# Side-chain replacements in a nanobody against an archaeal RelE/ParE toxin

The target is an archaeal RelE/ParE family toxin of a type II toxin-antitoxin system.

Target sequence: MAKIREILGDNISFEGHFNTVFDSLKENRQQQIINWVRNCKEGKTMAISSDRIKDLLGFILRFRDTNFRIILTKKKNEYFIALFLDKHKYYENERRKLGI

Starting nanobody sequence: EVQLVESGGGLVQPGGSLTLSCAASGFTFSSYTMAWYRQAPGKKRELVAGISRRGRAVYADSVKGRFTISRDNAKNSVYLQMNSLRAEDTAVYYCAAKRVHRYPDEEGEDYWGQGTLVTVSS

A model of the two together, with the target as the first chain:
Amino acid sequence: MAKIREILGDNISFEGHFNTVFDSLKENRQQQIINWVRNCKEGKTMAISSDRIKDLLGFILRFRDTNFRIILTKKKNEYFIALFLDKHKYYENERRKLGI
Amino acid sequence: EVQLVESGGGLVQPGGSLTLSCAASGFTFSSYTMAWYRQAPGKKRELVAGISRRGRAVYADSVKGRFTISRDNAKNSVYLQMNSLRAEDTAVYYCAAKRVHRYPDEEGEDYWGQGTLVTVSS
């Protein structure tokens, strides 16, 4: 968690359950997420331009072996990150709201 | 075979204009968000402009008001009109295509073009 703030700066908000779920993950999974966040920041991971919210960019991390999904959004200099354990209900609803 | 073919790069004086084009083939163009990224020597790759499937554009702060992204789904093409060019715009510009997934098990590749060099020099 502290490494995500180091990468993205002080203008990141974490969805309320993110920290608890992130801390429960195995270390290799945590490192995969951190590396992905760094790649998003560094332009190595392509952004999705929102169909719905002006100036919003989205990034989605999917794991082939789990139902986990992570949404990272950027609007101007503000980031928001959320982790979803159930890809069918809350994840799809949030994705539609964000237009990504 | 997927192809993204960029054109329009070159040498231009400060204050000049260029139009970059990216012709896409081998995938369902309308299902992809499209973008231009750039990378200057010694710098990280950065998003310049993105355009959603429905044509909503987003721009890096450094190019707002000077650059315009557009897409033509009938021609499977995306464009970047660059006006009022500055030395700091010098970079290799890459066309990028990102599949927007609708269903949880739907997979799609991300595609990068080969890049086109834009040099802004006195």

All structures and effects on binding described here are computed predictions, not measurements.

## 1. Ala96→Arg/Tyr111→Glu

The starting nanobody serves as the current lead. In its CDR3 loop, Ala96 rests against target Met46, which Tyr111 only grazes. The short version for this pair: likely much worse binding.

No reliable binding geometry emerges. Arginine may be too long and polar for the space beside the methionine, although its effect cannot be separated from that of the glutamate.

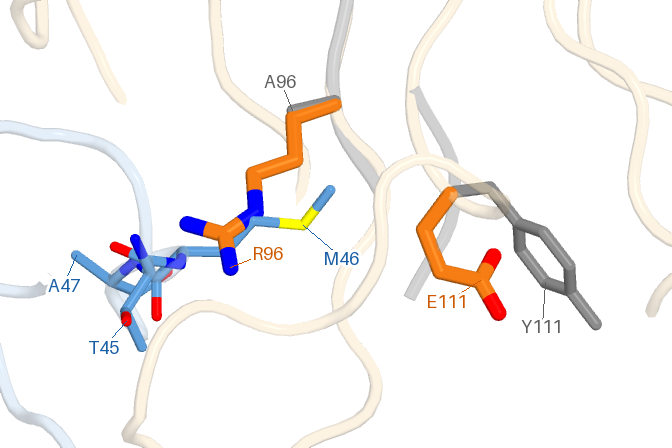
Ala96→Arg/Tyr111→Glu laid onto the lead's pose, with old side chains gray, new ones orange, and target Thr45, Met46 and Ala47 blue. Throughout, dashed lines are the polar contacts of just the one model drawn; some don't hold up in repeat predictions, and the text doesn't count them.

## 2. Ala97→Met

Ala97 of CDR3 makes only marginal contact with target Met46. With methionine here, the binder is predicted to grip the target far less well.

The model cannot place this variant with confidence. Since the alanine contributes little directly, the larger side chain may instead disturb the nanobody's own packing at the base of the loop.

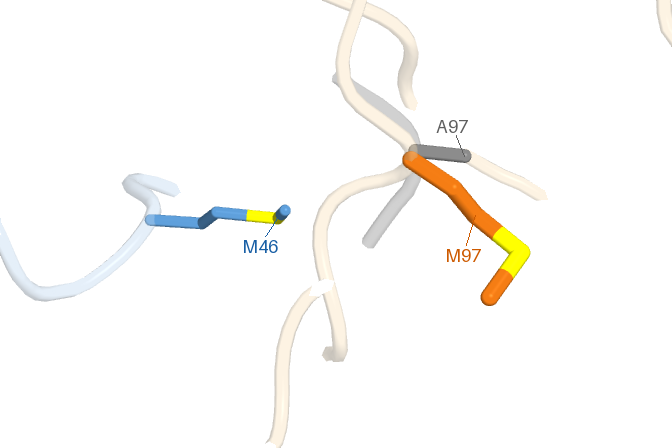
Ala97→Met superimposed on the lead's pose beside target Met46.

## 3. Thr33→Trp/Ser52→His

Thr33 of CDR1 lies against target Ile48 and hydrogen-bonds to the backbone of target Ser49. Ser52 of CDR2 contacts target Ser49 and Asp51, forming a hydrogen bond with the latter. This variant's predicted affinity sinks far below that of the current lead.

Its placement is uncertain. Two small hydroxyl-bearing residues give way to aromatic rings, which plausibly crowd the target loop and disrupt its hydrogen bonds to the binder.

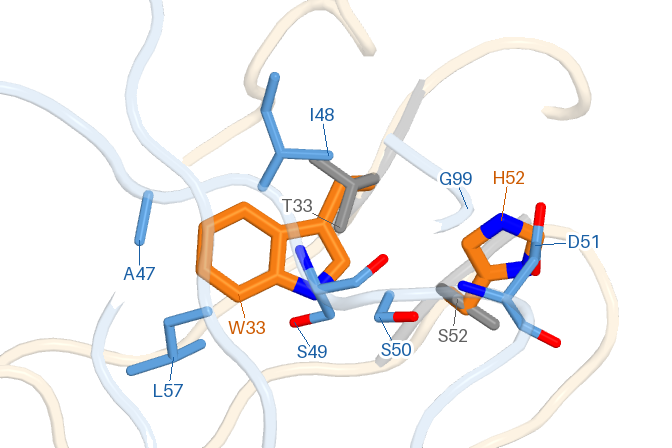
Thr33→Trp/Ser52→His laid onto the lead's pose near target Ile48, Ser49 and Asp51.

## 4. Ser52→Gly

This replacement removes the binder side chain that hydrogen-bonds to target Asp51. In the prediction, it appears to compromise binding severely.

No dependable complex results. Glycine cannot crowd anything, so the serine probably makes a contribution of its own, through its hydroxyl or by keeping CDR2 less flexible.

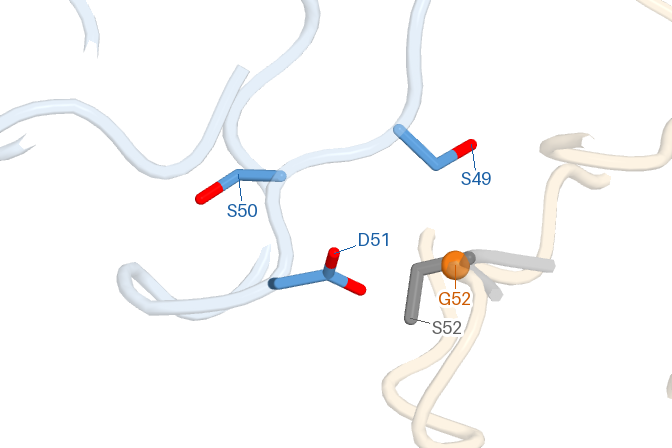
Ser52→Gly with target Ser49, Ser50 and Asp51.

## 5. Val58→Thr/Lys98→Tyr

Val58 of CDR2 sits against target Asp55 and Leu57, while Lys98 of CDR3 lies along target Met46 and Ile48. The computed verdict on binding is strongly unfavorable.

The new contacts cannot be assigned. Threonine brings a hydroxyl toward a leucine, and tyrosine substitutes a rigid ring for a pliable chain. Either could spoil the nonpolar fit.

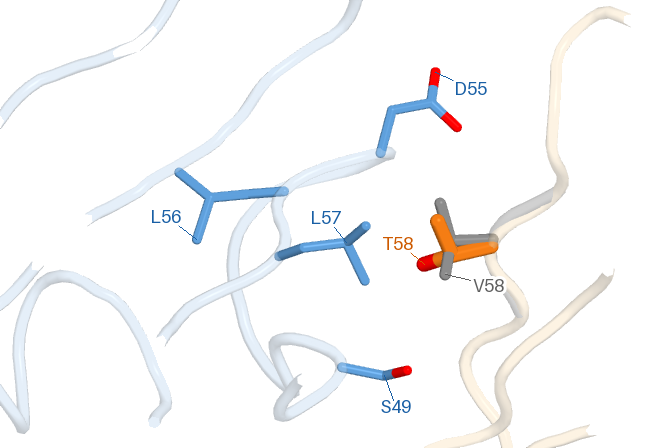
Val58→Thr overlaid on the lead's pose near target Asp55 and Leu57.

## 6. Ala96→Phe

Binder Ala96, whose methyl group is next to target Met46, is now replaced alone. In short, much worse binding is expected.

The variant finds no convincing position on the target. Phenylalanine is ordinarily a good partner for methionine, so limited space is the likelier problem, a reading that also fits the arginine of variant 1.

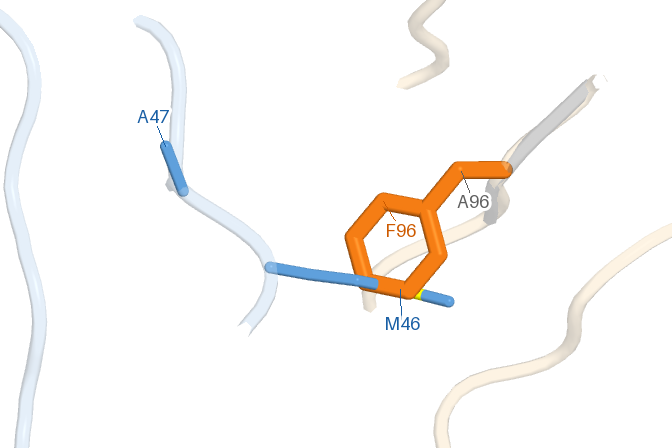
Ala96→Phe laid onto the lead's pose beside target Met46 and Ala47.

## 7. Thr33→Leu/Val100→Ile

Binder Thr33 engages target Ile48 and the Ser49 backbone, while Val100 of CDR3 just brushes target Ile48 and Ile100. With both replacements, the modelled grip is far weaker.

No trustworthy geometry is available. Leucine, like tryptophan in variant 3, adds bulk and lacks the threonine hydroxyl. That suggests a shared cause, but neither variant isolates position 33.

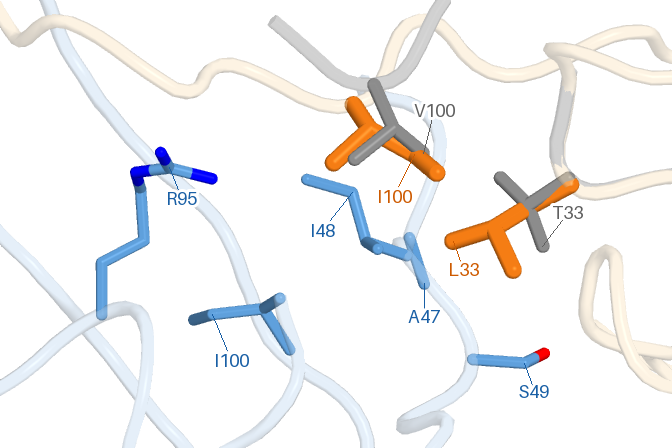
Thr33→Leu/Val100→Ile superimposed on the lead's pose with target Ile48, Ser49, Arg95 and Ile100.

## 8. Gly50→Gln

Gly50 of CDR2 lies just within reach of target Ser49. The glutamine variant's computed affinity falls far below that of the current lead.

The binding mode is unresolved. A glycine with little contact can still matter by leaving room, and a side chain here may obstruct the approach of the target loop.

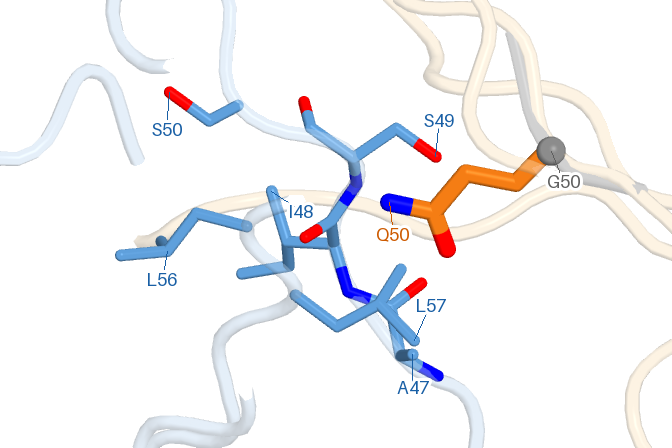
Gly50→Gln overlaid on the lead's pose near target Ile48, Ser49 and Leu57.

## 9. Ser52→Asn

Binder Ser52, the hydrogen-bond partner of target Asp51, becomes a somewhat larger polar residue. According to the model, this greatly weakens binding.

Asn52 contacts target Ser49 and Ser50 and bonds to the Ser50 backbone instead of Asp51. Neighboring hydrogen bonds also vanish: those from binder Ile51 to target Ser49, and from binder Arg54 and Arg56 to target Asp51. Serine thus seems to have the size and hydroxyl placement that keep CDR2 aligned with this loop.

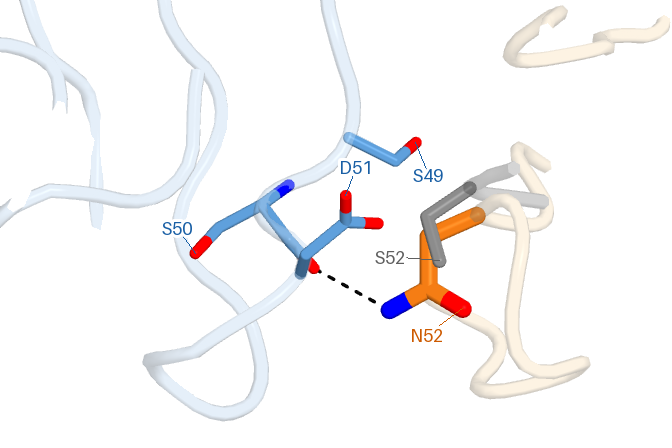
Ser52→Asn with target Ser49, Ser50 and Asp51.

## 10. Gly50→Tyr/Pro104→Glu

Binder Gly50 skims target Ser49. Pro104 of CDR3 leans on target Lys87, and its backbone hydrogen-bonds to target Arg62 and Arg69. The predicted effect on binding is highly unfavorable.

No clear arrangement emerges. Tyrosine may obstruct the target as proposed for glutamine, while losing proline may loosen CDR3.

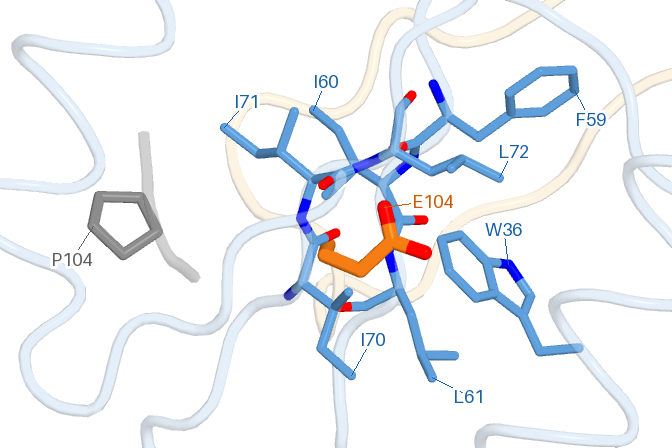
Pro104→Glu in the variant laid onto the lead's pose, near target Phe59, Ile60, Leu61 and Ile71.

## 11. Ser52→Val/Asp105→Glu

Binder Ser52 bonds to target Asp51, whereas Asp105 of CDR3 scarcely meets target Arg62. The short version of the prediction: much weaker binding.

The complex is too uncertain to inspect. Glutamate preserves the negative charge, but valine cannot supply serine's side-chain hydrogen bond. The single replacements at position 52 make valine the stronger suspect.

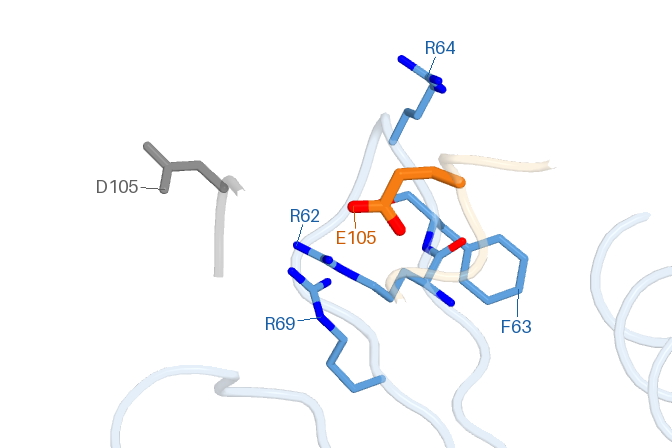
Asp105→Glu superimposed on the lead's pose near target Arg62, Arg64 and Arg69.

## 12. Ser52→Asn/Asp105→Met

The same binder residues change, one bonded to target Asp51 and the other at the fringe of target Arg62. With this pair, the binder is expected to hold the target far more loosely.

There is no credible docked structure. Asparagine alone is already damaging in variant 9, and methionine evidently does not rescue it. The effect of position 105 itself remains unknown.

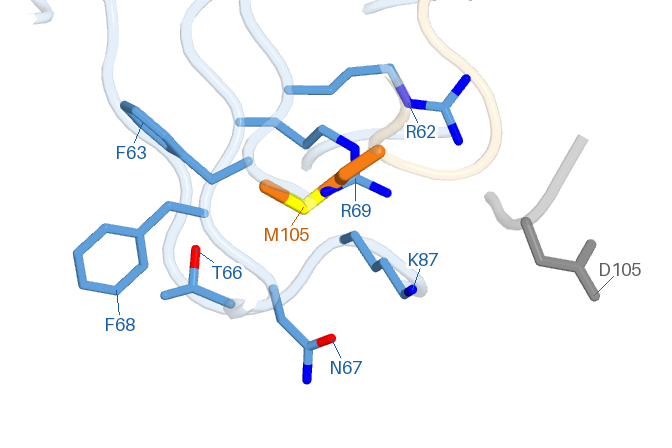
Asp105→Met overlaid on the lead's pose near target Arg62, Arg69 and Lys87.

## 13. His101→Pro/Gly108→Asp

In CDR3, His101 lies against target Arg62 and hydrogen-bonds to it, while its backbone bonds to target Arg95. Binder Gly108 has no consistent partner. This variant's predicted affinity rises far above that of the current lead, and both replacements are carried forward.

Pro101 still rests on Arg62, and Asp108 forms a salt bridge with that arginine. Binder Val100 settles against target Ile48 and Arg95, and binder Arg45 bonds to the backbone of target Gly43. Backbone hydrogen bonds from binder Ile51 to target Ser49 and from binder Arg102 to target Arg95 are lost. Charge pairing and a stiffer loop plausibly outweigh these losses, though neither replacement can be credited alone.

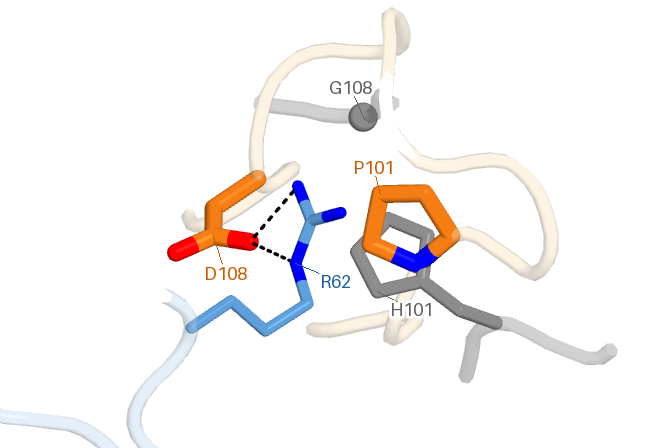
His101→Pro/Gly108→Asp with target Arg62.

## 14. Val58→Lys/Lys98→Tyr

Binder Val58 contacts target Asp55 and Leu57, and binder Lys98 contacts target Met46 and Ile48. As modelled, replacing both appears to impair binding sharply.

The variant cannot be positioned reliably. Tyr98 is shared with variant 5 and may explain both outcomes, but each also puts a more polar residue beside target Leu57.

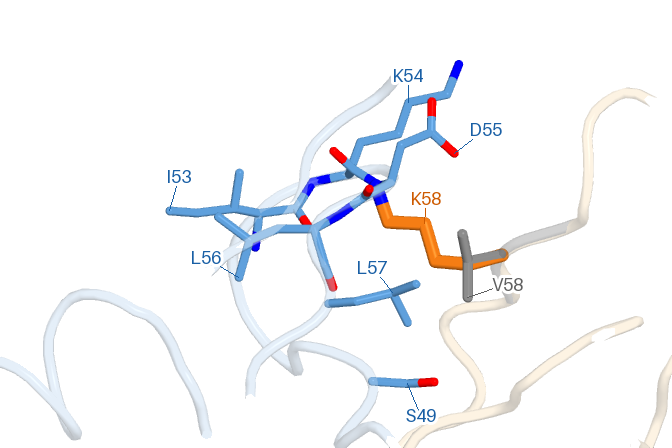
Val58→Lys laid onto the lead's pose near target Lys54, Asp55 and Leu57.

## 15. Asp110→Glu

In the current lead, Asp110 of CDR3 only grazes target Met46. The computed effect on binding is favorable, and this variant becomes the current lead.

Glu110 fits against target Thr45 and Met46 and hydrogen-bonds to the Met46 backbone. Elsewhere, binder Val100 gains contact with target Arg62, and binder Arg102 forms a salt bridge with target Glu92. The extra methylene probably lets the carboxylate reach a backbone partner that aspartate misses.

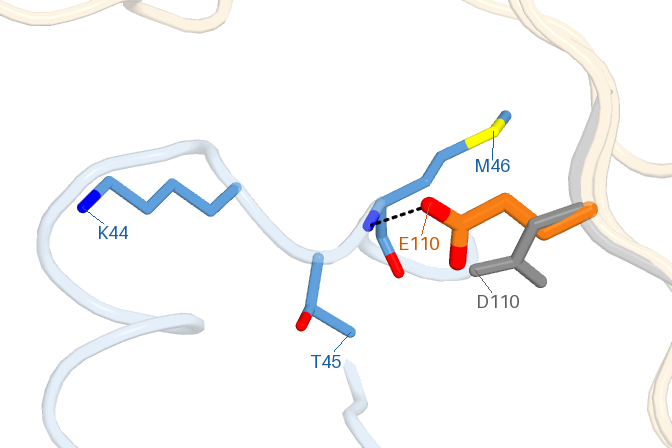
Asp110→Glu with target Lys44, Thr45 and Met46.

## 16. Ile51→His/Arg102→Gln

Ile51 of CDR2 lightly touches target Ser49. Arg102 of CDR3 pairs with target Glu92 but also presses against the like-charged target Arg95. In brief, binding is predicted to stay about the same, and the pair is not kept.

His51 remains peripheral, and Gln102 only brushes Arg95. Losing an attraction and a repulsion together may leave little net change.

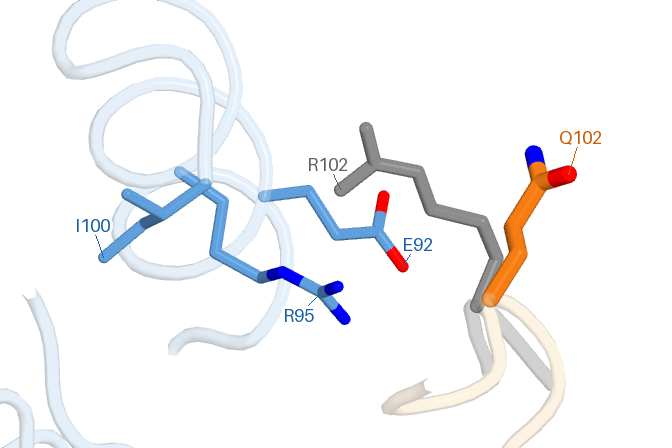
Arg102→Gln with target Glu92, Arg95 and Ile100.

## 17. Ala35→Met

Ala35 of CDR1 has slight contact with target Met46. With methionine, the binder's predicted grip is much poorer.

Met35 does pack against target Met46 and Ala47. However, binder Glu110 loses its hydrogen bond to the Met46 backbone, and binder Arg102 its salt bridge to target Glu92. The added bulk may act as a wedge, gaining local contact while shifting CDR3.

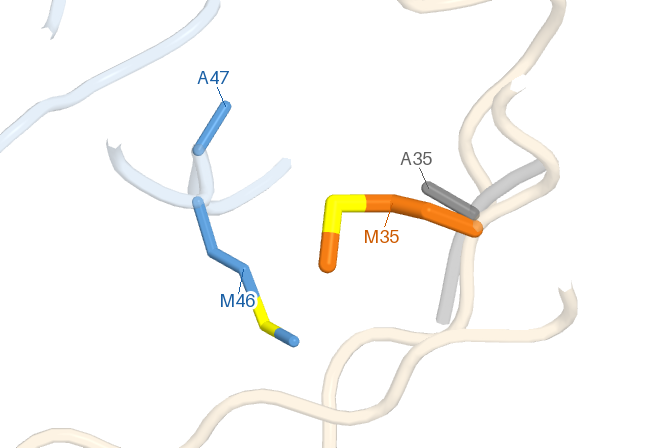
Ala35→Met with target Met46 and Ala47.

## 18. Arg53→Ile

Arg53 of CDR2 forms a salt bridge with target Asp51. In the prediction, the replacement appears to be neutral, and the current lead stays.

Ile53 hardly reaches the aspartate. The salt bridge may be worth little because water competes for its charges, or because neighboring CDR2 residues already hold Asp51.

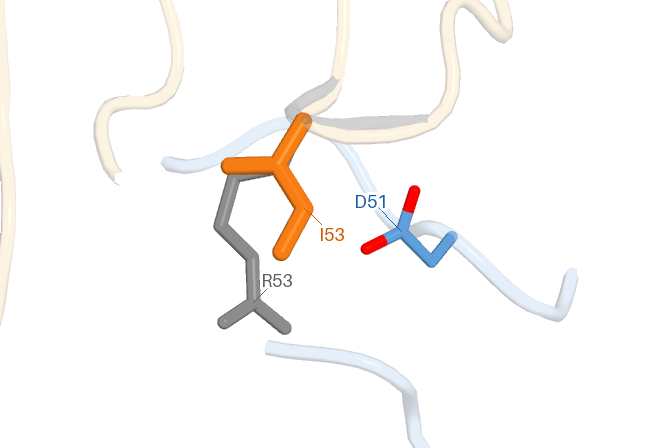
Arg53→Ile with target Asp51.

## 19. Glu110→Met

Binder Glu110 lies along target Thr45 and Met46 and bonds to the Met46 backbone. The methionine variant's modelled affinity drops far below that of the current lead.

Met110 keeps the packing but loses the hydrogen bond. Binder Pro101 gains contact with target Arg62 as Val100 loses it, and the links from Pro101 to target Arg95 and from Arg102 to target Glu92 disappear. Taken with the aspartate comparison, this suggests that position 110 needs both reach and a carboxylate.

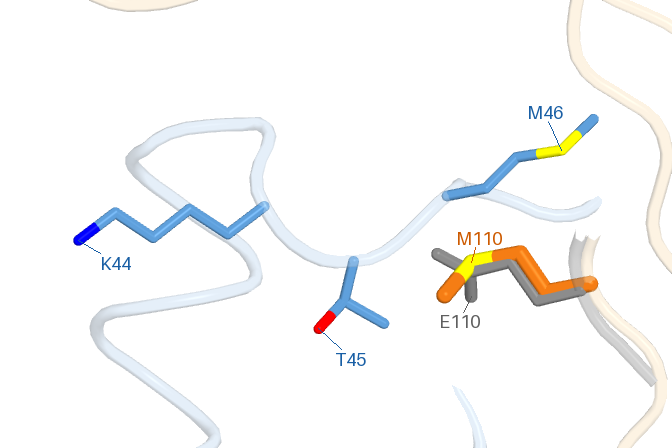
Glu110→Met with target Lys44, Thr45 and Met46.

## What the target asks of a binder

The highest-ranked design is variant 15, which carries His101→Pro/Gly108→Asp/Asp110→Glu. Its interface is confidently modelled, and it is predicted to bind far better than the starting nanobody.

Final sequence: EVQLVESGGGLVQPGGSLTLSCAASGFTFSSYTMAWYRQAPGKKRELVAGISRRGRAVYADSVKGRFTISRDNAKNSVYLQMNSLRAEDTAVYYCAAKRVPRYPDEEDEEYWGQGTLVTVSS

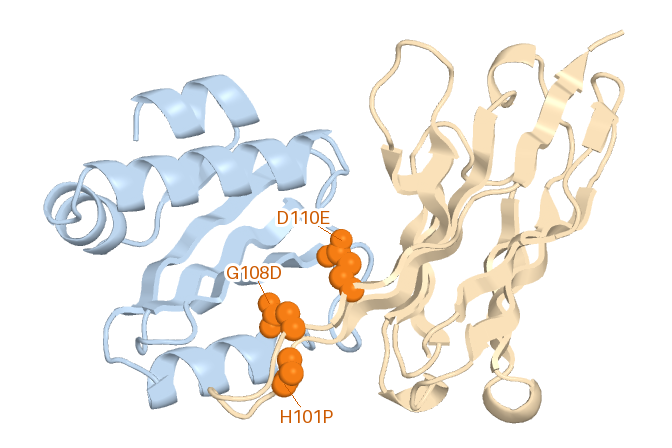
The whole final complex, with the target pale blue, the binder pale orange and side chains that differ from the start as orange spheres.

Along the target loop from Met46 to Asp51, the predictions favor small binder residues: alanine at 35, 96 and 97, glycine at 50, and serine at 52 to bond with Asp51. Binder Thr33, Val58 and Lys98 also seem worth keeping, although they change only in paired replacements. Framework Tyr37 and Trp112 flank target Met46 but are untested.

In CDR3, the predictions favor Pro101 together with an acidic Asp108 facing target Arg62, a nonpolar Val100 against target Ile48 and Ile60, and a glutamate at 110 to reach the Met46 backbone. The salt bridges of binder Arg53 and Arg102 appear more dispensable. The predictions weigh against adding bulk beside the target loop, even when it makes new contact, and against giving up the hydrogen bonds of Ser52 or Glu110.